# Minibinder substitutions against a bacterial Pleckstrin homology domain

The target is a bacterial Pleckstrin homology domain-containing protein from Streptosporangiaceae.

Target sequence: MFQVEIRDGMLVLRHEPWTRLLVGRARTSVPLAAIREVRLVPAPLAEARGLRRGLVVSGFLKVGVWTGLDGVKRLICARRAPGVRIILHRRITGIDELVLSVGDAERLRARIAGVSA

Starting binder: FLEDLEGLSISEIARRMREYFRKFFEKNPHGAKYKFKFTLFADGEEVEVEEEISEAAAAAFTEAAFADEQ

In silico complex, binder last:
Amino acid sequence: MFQVEIRDGMLVLRHEPWTRLLVGRARTSVPLAAIREVRLVPAPLAEARGLRRGLVVSGFLKVGVWTGLDGVKRLICARRAPGVRIILHRRITGIDELVLSVGDAERLRARIAGVSA
Amino acid sequence: FLEDLEGLSISEIARRMREYFRKFFEKNPHGAKYKFKFTLFADGEEVEVEEEISEAAAAAFTEAAFADEQ
């Protein structure tokens, strides 16, 4: 789905070629300084309620960028696996949250917290 | 896969993506109860593709989609 890197003060998501049409970009780069909070979430898929565009496999997978009824803009790459909910400064990044299933969510959160603090 | 998509309409891209994904559905045809849906949006056009797939197909597709994730 995507690859995660932290380098040069940036959190970088490199999106797999086939998913770029769903999220509308080849990569998502946000300054670590623009990260307000990183939460471990056991069910990122449930946090991505109301995804209307992108790809949905009901109960299994959600991929897309969507502004919910609450006005919150989320980039979503979630499955039935734990992950992170990354809260961002909207003015800096243009996105309110990243909702991601990742293979080692605790490690990712620690890497971000260790640098962004 | 994306190289074959240059210059194509959003409708043609959606058709090709559906064909690419269908190989996962054909592996596990039993119990088609889960919605597989994707929506592409470009230049004021919107294309939606929707079908029902089995739990095994949904799981296999999801695993393949995240196979290279770190």
């Amino acid at each position: 789905m995507f690859q995660v890197e932290i380098r040069d003060g940036m959190l970088v998501l490199r999106h797999e070629p086939w998913t770029r049409l769903l999220v509308g970009r080849a990569r998502t780069s946000v300054p670590l300084a623009a990260i307000r909070e990183v939460r471990l979430v056991p069910a990122p898929l449930a946090e991505a309620r109301g995804l209307r565009r992108g790809l949905v496999v009901s109960g299994f997978l959600k991929v897309g960028v969507w502004t919910g009824l609450d006005g919150v803009k989320r980039l979503i790459c979630a499955r039935r696996a734990p992950g992170v909910r990354i809260i961002l400064h909207r003015r800096i990044t243009g996105i309110d949250e990243l909702v991601l299933s990742v293979g080692d969510a605790e490690r990712l959160r620690a890497r971000i917290a260790g640098v962004s603090a | 896969f994306l190289e074959d998509l240059e210059g194509l309409s959003i409708s043609e891209i959606a058709r090709r993506m559906r064909e690419y994904f269908r190989k996962f559905f054909e592996k596990n045809p039993h119990g088609a109860k889960y919605k597989f849906k994707f929506t592409l949006f470009a230049d004021g056009e919107e294309v939606e593709v929707e079908e029902e797939i089995s739990e095994a197909a949904a799981a296999a597709f999801t695993e393949a989609a995240f196979a290279d994730e770190q």

Nothing here is measured experimentally: all structures and binding effects are computed predictions.

## The binder's tail and second helix

Design 1 makes D68S in the binder's tail, where the aspartate hydrogen-bonds through its backbone to target Q3 and sits near the like-charged target E16. The substitution is predicted to be tolerated, without a gain, so the start remains the running best. S68 hydrogen-bonds to target E16, but binder L2 loses target W18, possibly offsetting that bond.

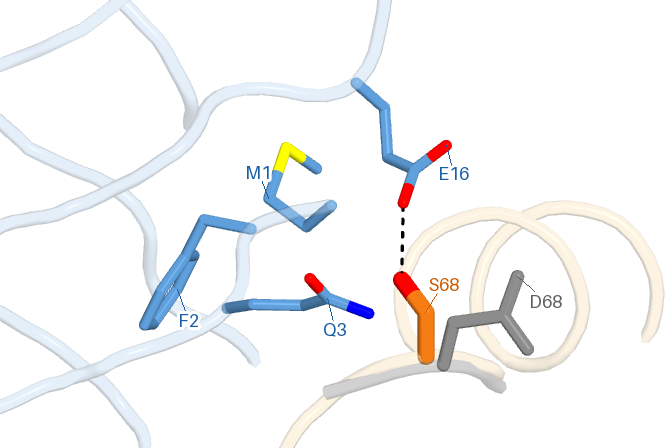
D68S near target Q3 and E16, with the old side chain gray, the new one orange and target residues blue. These views use one predicted model apiece and draw its polar contacts as dashes; the text follows the consensus of the predictions, so the two can differ.

Design 2 combines A42L+S54T+A59E+E69S. Binder A42 (first strand) and S54 (loop) have no steady contacts, A59 (second helix) grazes target F60, and E69 touches target F2 and V102. The modelled interaction gets stronger, and all four are carried forward. In a shifted pose, L42 meets target L21 and R53, E59 forms a salt bridge with target R79, and S69 hydrogen-bonds to the backbone of target M1 and F2. Added packing and charge pairing may help, though no substitution is isolated.

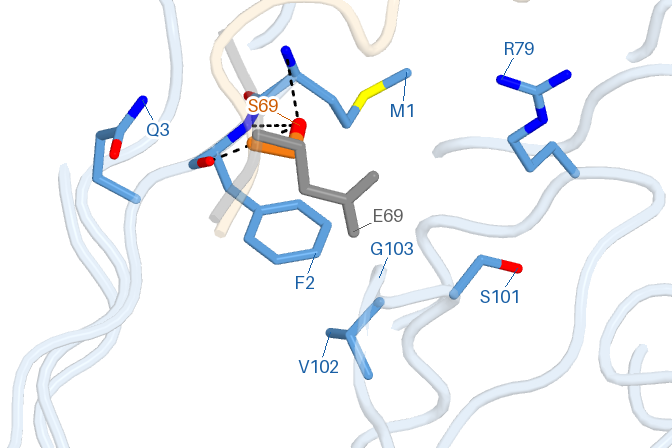
E69S beside target M1, F2 and V102.

Design 3 makes F66E in the second helix, where the ring nestles among target M1, L61, C77, A78 and R79. By the model, it is much less likely to bind. E66 keeps only target R79, and their salt bridge apparently cannot replace the broad aromatic packing.

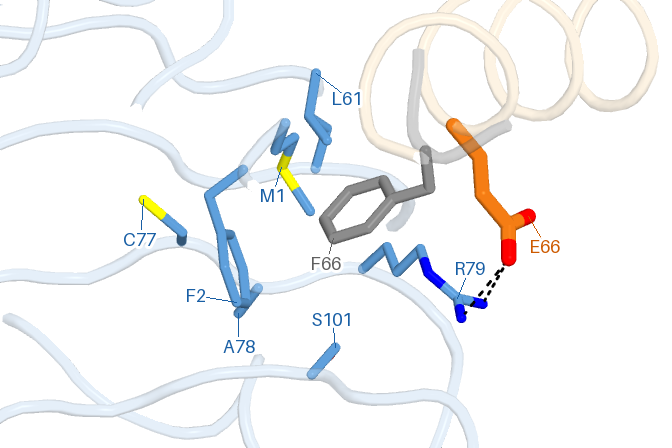
F66E among target M1, L61, C77, A78 and R79.

Design 4 tries F1L+L42F+I53V+S69E. Binder F1 touches target W18, L42 meets target L21 and R53, I53 has no steady partner, and S69 bonds to target M1 and F2. The set is predicted to be very damaging. Binder L1 loses its contact, F42 keeps only target R53, and E69 lacks the serine's hydrogen bonds. Any of these losses could contribute.

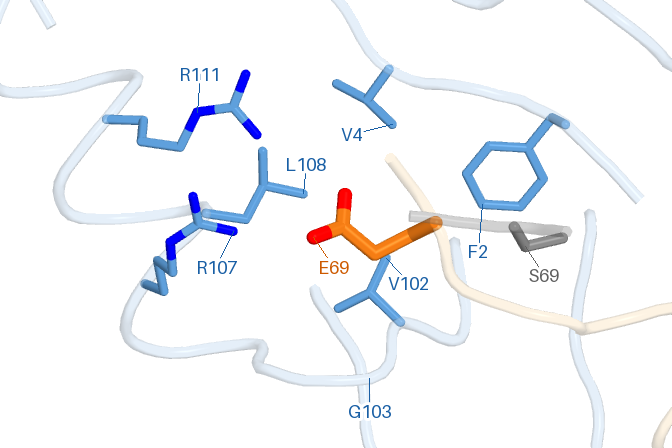
S69E near target F2 and V102.

## The first strand and the contact with target E16

Design 5 makes F36V in the first strand, where the ring rests against target F60. This is predicted to be advantageous and joins the running best. V36 touches target V57, S58 and F60, while binder E59 and E63 gain salt bridges to target R80 and R79, respectively. A compact, strand-favoring valine probably lets the chains fit together better.

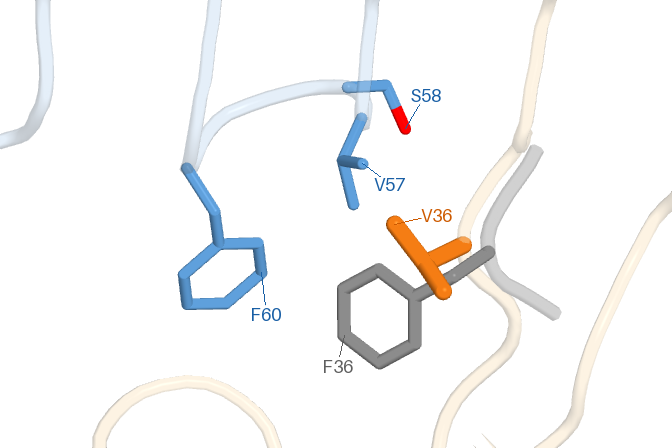
F36V against target V57, S58 and F60.

Design 6 pairs V49F+D68S. V49, on the binder's second strand, has no steady contact, and D68 still lies by target Q3 and E16. The model makes this binder more likely to bind, and both substitutions are kept. S68 hydrogen-bonds to target E16, while F49 stays off the interface. Because D68S alone was neutral in the starting binder, the contacts do not fully explain the gain.

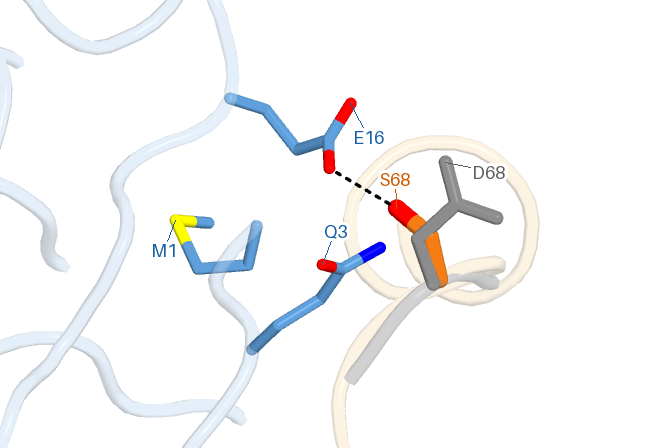
D68S beside target M1, Q3 and E16.

Design 7 tests F25K+F38V. F25, in the first helix, has no steady contact, while F38 in the first strand leans on target V57. The modelled interaction weakens. The pose shifts, V38 meets target L55 instead, and binder V36 loses target S58 and F60. Either ring may help hold the strand in place.

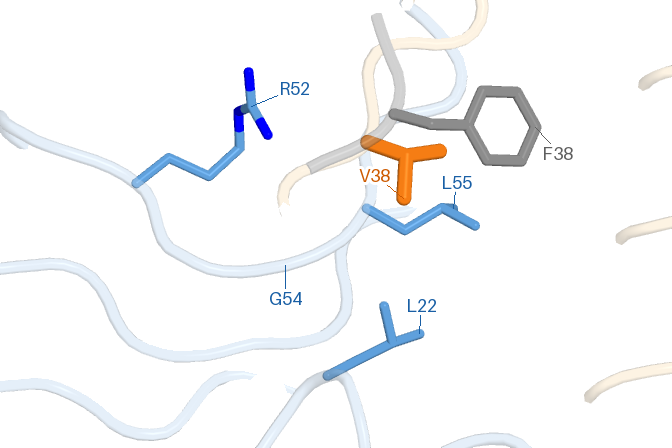
F38V near target G54 and L55, with the old binder laid onto the new pose.

## Target R79 and R80, and the binder's C-terminus

Design 8 combines L42F+E59I+S69N+Q70R. Binder L42 touches target L21, L22 and R53, E59 pairs with target R79 and R80, S69 bonds to target M1 and F2, and Q70 makes only glancing contacts. Predicted binding is much weaker. N69 and R70 hydrogen-bond to the backbone of target S101 and V4, respectively, but F42 loses target L22 and I59 trades its salt bridges for target F60. The lost charge pairing is one plausible cause.

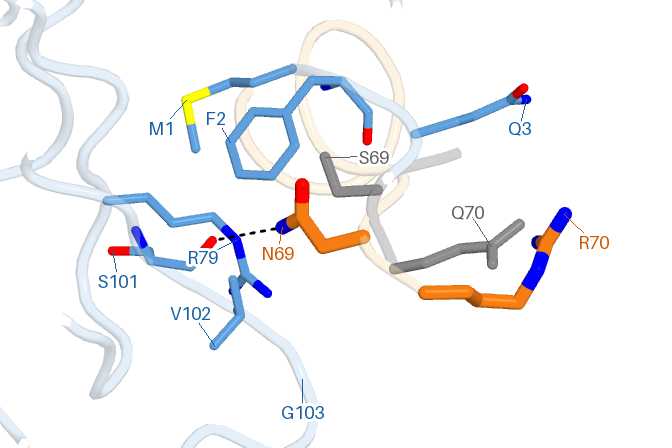
S69N+Q70R near target F2, S101 and V102.

Design 9 makes E63D, shortening a second-helix residue that pairs with target R79. The modelled interaction is essentially unchanged, and E63 stays. D63 keeps the salt bridge, suggesting that charge matters more than length here.

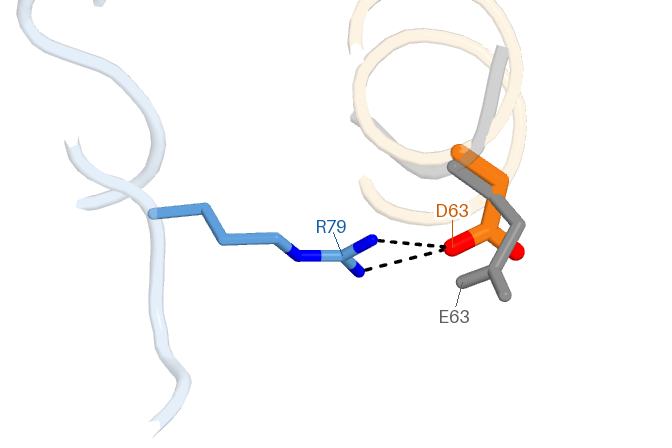
E63D beside target R79.

Design 10 tries V36Q+L40A+F41V+Q70W. Binder V36 touches target V57, S58 and F60, F41 lies against target L51 and R52, and L40 and Q70 only brush the surface. By the model, binding becomes far less likely. W70 reaches target V4, R107, L108 and R111, and Q36 and V41 remain in contact, but binder E59 and T62 lose their interactions with target R79. The new tail contacts seem unable to offset disruption elsewhere.

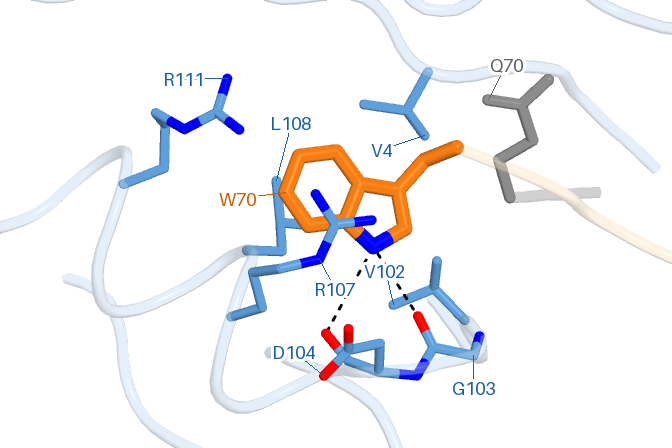
Q70W near target V4, R107, L108 and R111.

## The nonpolar surface from target W18 to L61

Design 11 makes L5F+L40F. L5, in the binder's opening loop, grazes target W18 and L21, and L40 skims target L22, G54 and L55. The pair is predicted to be damaging. F5 settles on target W18 and L21 and F40 on target L55, but binder V36 loses target V57 and S58. The extra bulk may displace the strand.

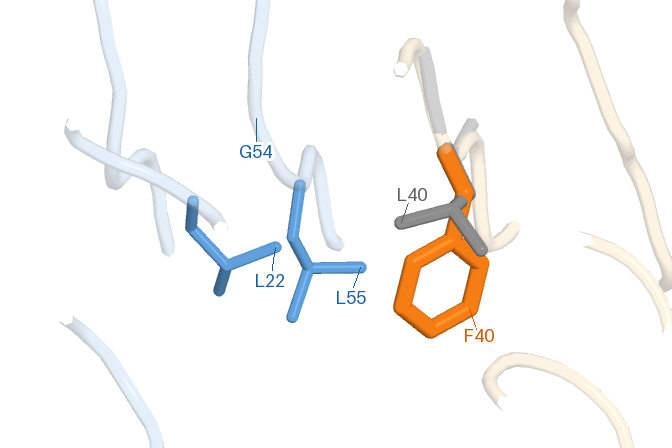
L40F beside target L22, G54 and L55.

Design 12, L5Y+F66E, changes the same loop leucine and the ring seated by target M1, L61 and C77. The modelled interaction gets much weaker. Y5 touches target L21, and E66 again retains only target R79. Given design 3, losing the ring probably explains much of the drop.

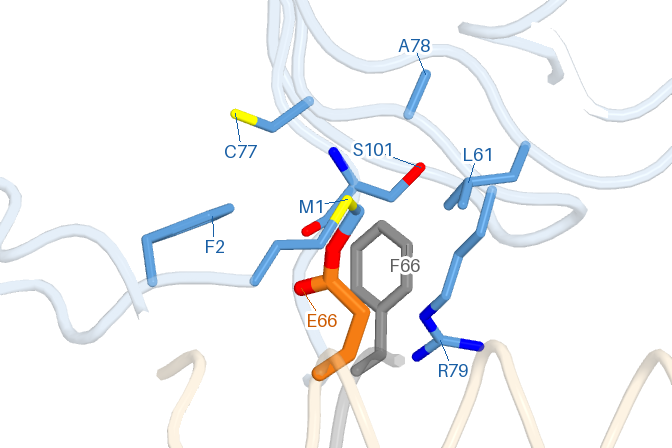
F66E among target M1, L61, R79 and S101.

Design 13, V36F, restores the starting residue where valine touches target V57, S58 and F60. This is predicted to be strongly damaging. F36 contacts target L55 and V57, and binder E59 loses target R79. As design 5 suggests, bulk here seems to disturb distant contacts too.

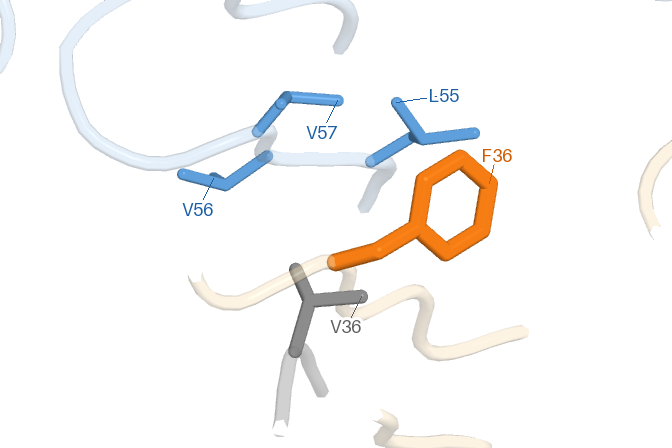
V36F near target L55, V56 and V57, with the old binder laid onto the new pose.

Design 14 tests T39F+T62W. T39 in the first strand pairs its backbone with target V56, and T62 in the second helix touches target R79. The model finds binding much less likely. F39 keeps the backbone bond and W62 adds target F60 and L61, yet binder E55 loses target F60 and binder E59 loses target R79. The large rings may crowd out existing contacts.

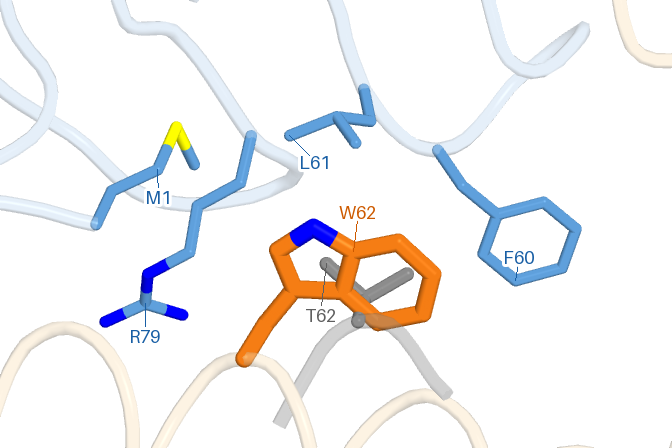
T62W among target F60, L61 and R79.

Design 15 makes V36L, adding a carbon to the side chain facing target V57, S58 and F60. The modelled interaction weakens sharply. L36 keeps only target V57, and binder K37 loses its backbone bond to target S58. Valine's size and branching therefore appear to matter beyond its hydrophobicity.

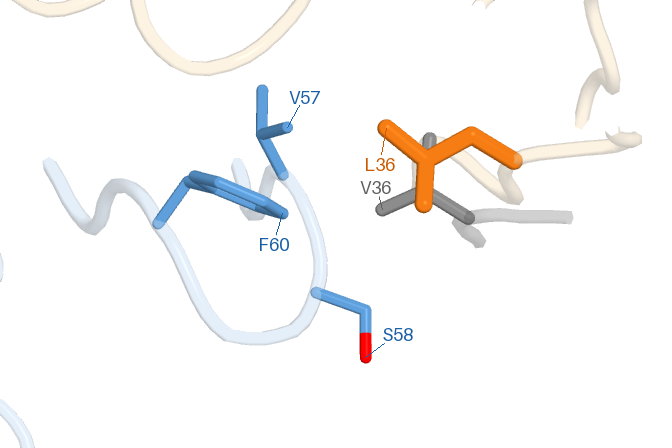
V36L against target V57, S58 and F60.

## The edges of the interface

Design 16 combines M17F+Y34R+T54S+S68D. Binder M17 (first helix) touches target L55, Y34 (first strand) grazes target F60, T54 has no steady partner, and S68 bonds to target E16. The set is predicted to be tolerated, and the running best stands. F17 meets target W18 and L22, R34 touches target F60 near the like-charged target R80, and D68 loses the hydrogen bond. Gains and losses may cancel.

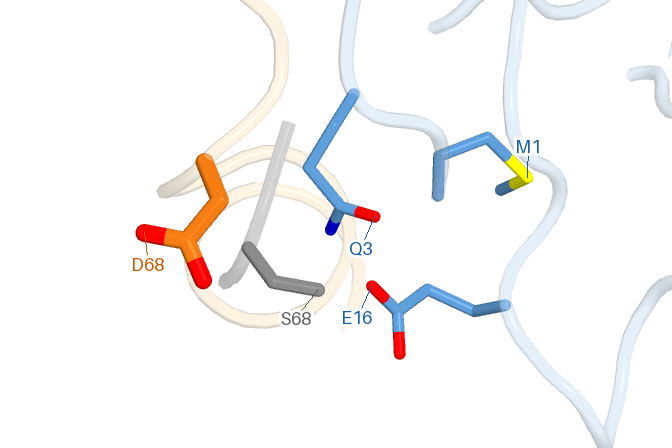
S68D near target Q3 and E16.

Design 17 makes S68L, replacing the hydroxyl that bonds to target E16. By the model, this binder is less likely to bind. L68 only brushes that glutamate, and binder F1 loses target W18. Since aspartate is tolerated, this position may favor a small polar residue more than one particular bond.

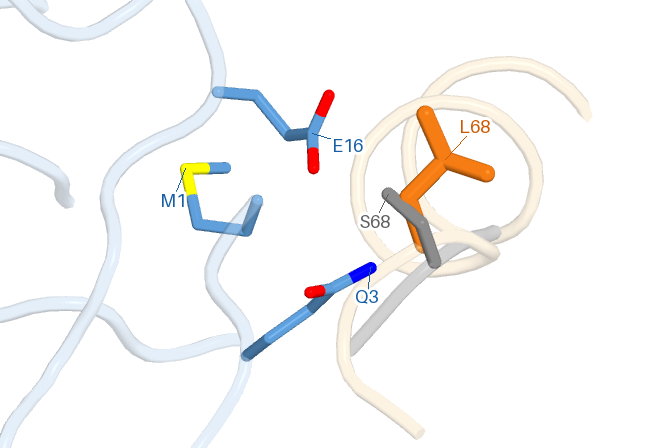
S68L beside target M1, Q3 and E16.

Design 18 tries Y34R+K37R+T62V+S69E. Binder Y34 skims target F60, K37 pairs its backbone with target S58, T62 touches target R79, and S69 bonds to target M1 and F2. The modelled interaction gets weaker. R37 keeps its bond and V62 adds target F60, but R34 approaches target R80 and E69 has no steady contact. Charge repulsion and a looser tail are both possible causes.

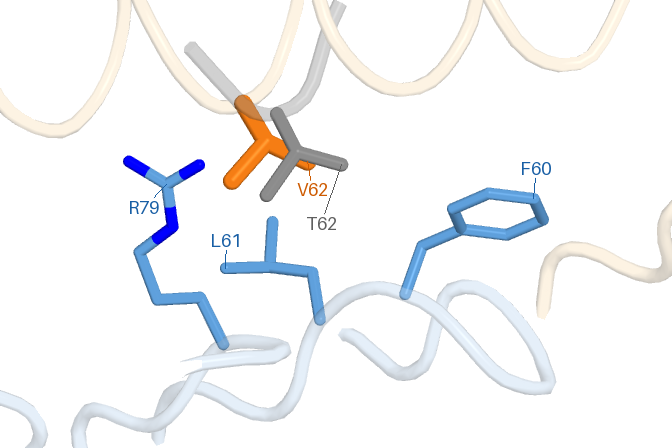
T62V near target F60, L61 and R79.

Design 19 makes F41S in the first strand, where the ring covers target L51 and R52 and the backbone pairs with target G54. The substitution is predicted to be damaging. S41 keeps target L51 and G54 and hydrogen-bonds to the backbone of target R52, but binder V36 loses target V57 and S58. The ring probably helps steady the strand.

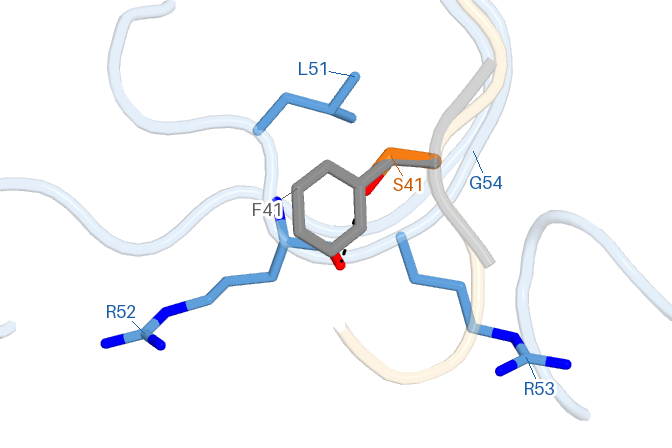
F41S beside target L51, R52 and G54.

## The whole interface

The overall best is design 6, carrying F36V+A42L+V49F+S54T+A59E+D68S+E69S. Its modelled interaction is much stronger than the start's, and its interface is predicted with confidence.

Final binder: FLEDLEGLSISEIARRMREYFRKFFEKNPHGAKYKVKFTLFLDGEEVEFEEEITEAAAEAFTEAAFASSQ

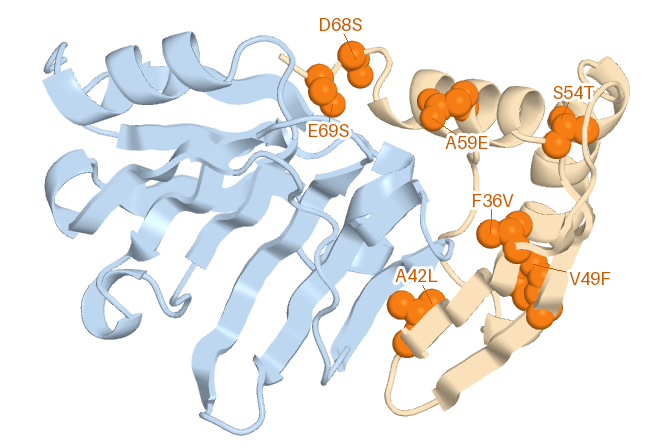
The final complex, with the target pale blue, the binder pale orange and side chains that differ from the start as orange spheres.

The predictions favor a binder strand whose positions 37, 39 and 41 pair backbones with target S58, V56 and G54. Along it, they prefer compact valine at 36 and an aromatic ring at 41. Binder F38 and L42 add nonpolar contacts, though neither is tested alone, and binder F1 and L2 cover target W18.

On the second helix, the predictions favor phenylalanine at 66 against target M1, L61, C77 and A78, with acidic residues at 59 and 63 facing the target's R79 and R80 patch. Either glutamate or aspartate serves at 63. Small polar residues suit the tail, where serines at 68 and 69 bond to target E16 and the target's N-terminal backbone.

By the model, the choices to avoid are leucine or phenylalanine at 36, serine at 41, glutamate at 66 and leucine at 68. Combinations that add large rings at 39 and 62, or at 5 and 40, also fare poorly, gaining local contacts while losing established ones.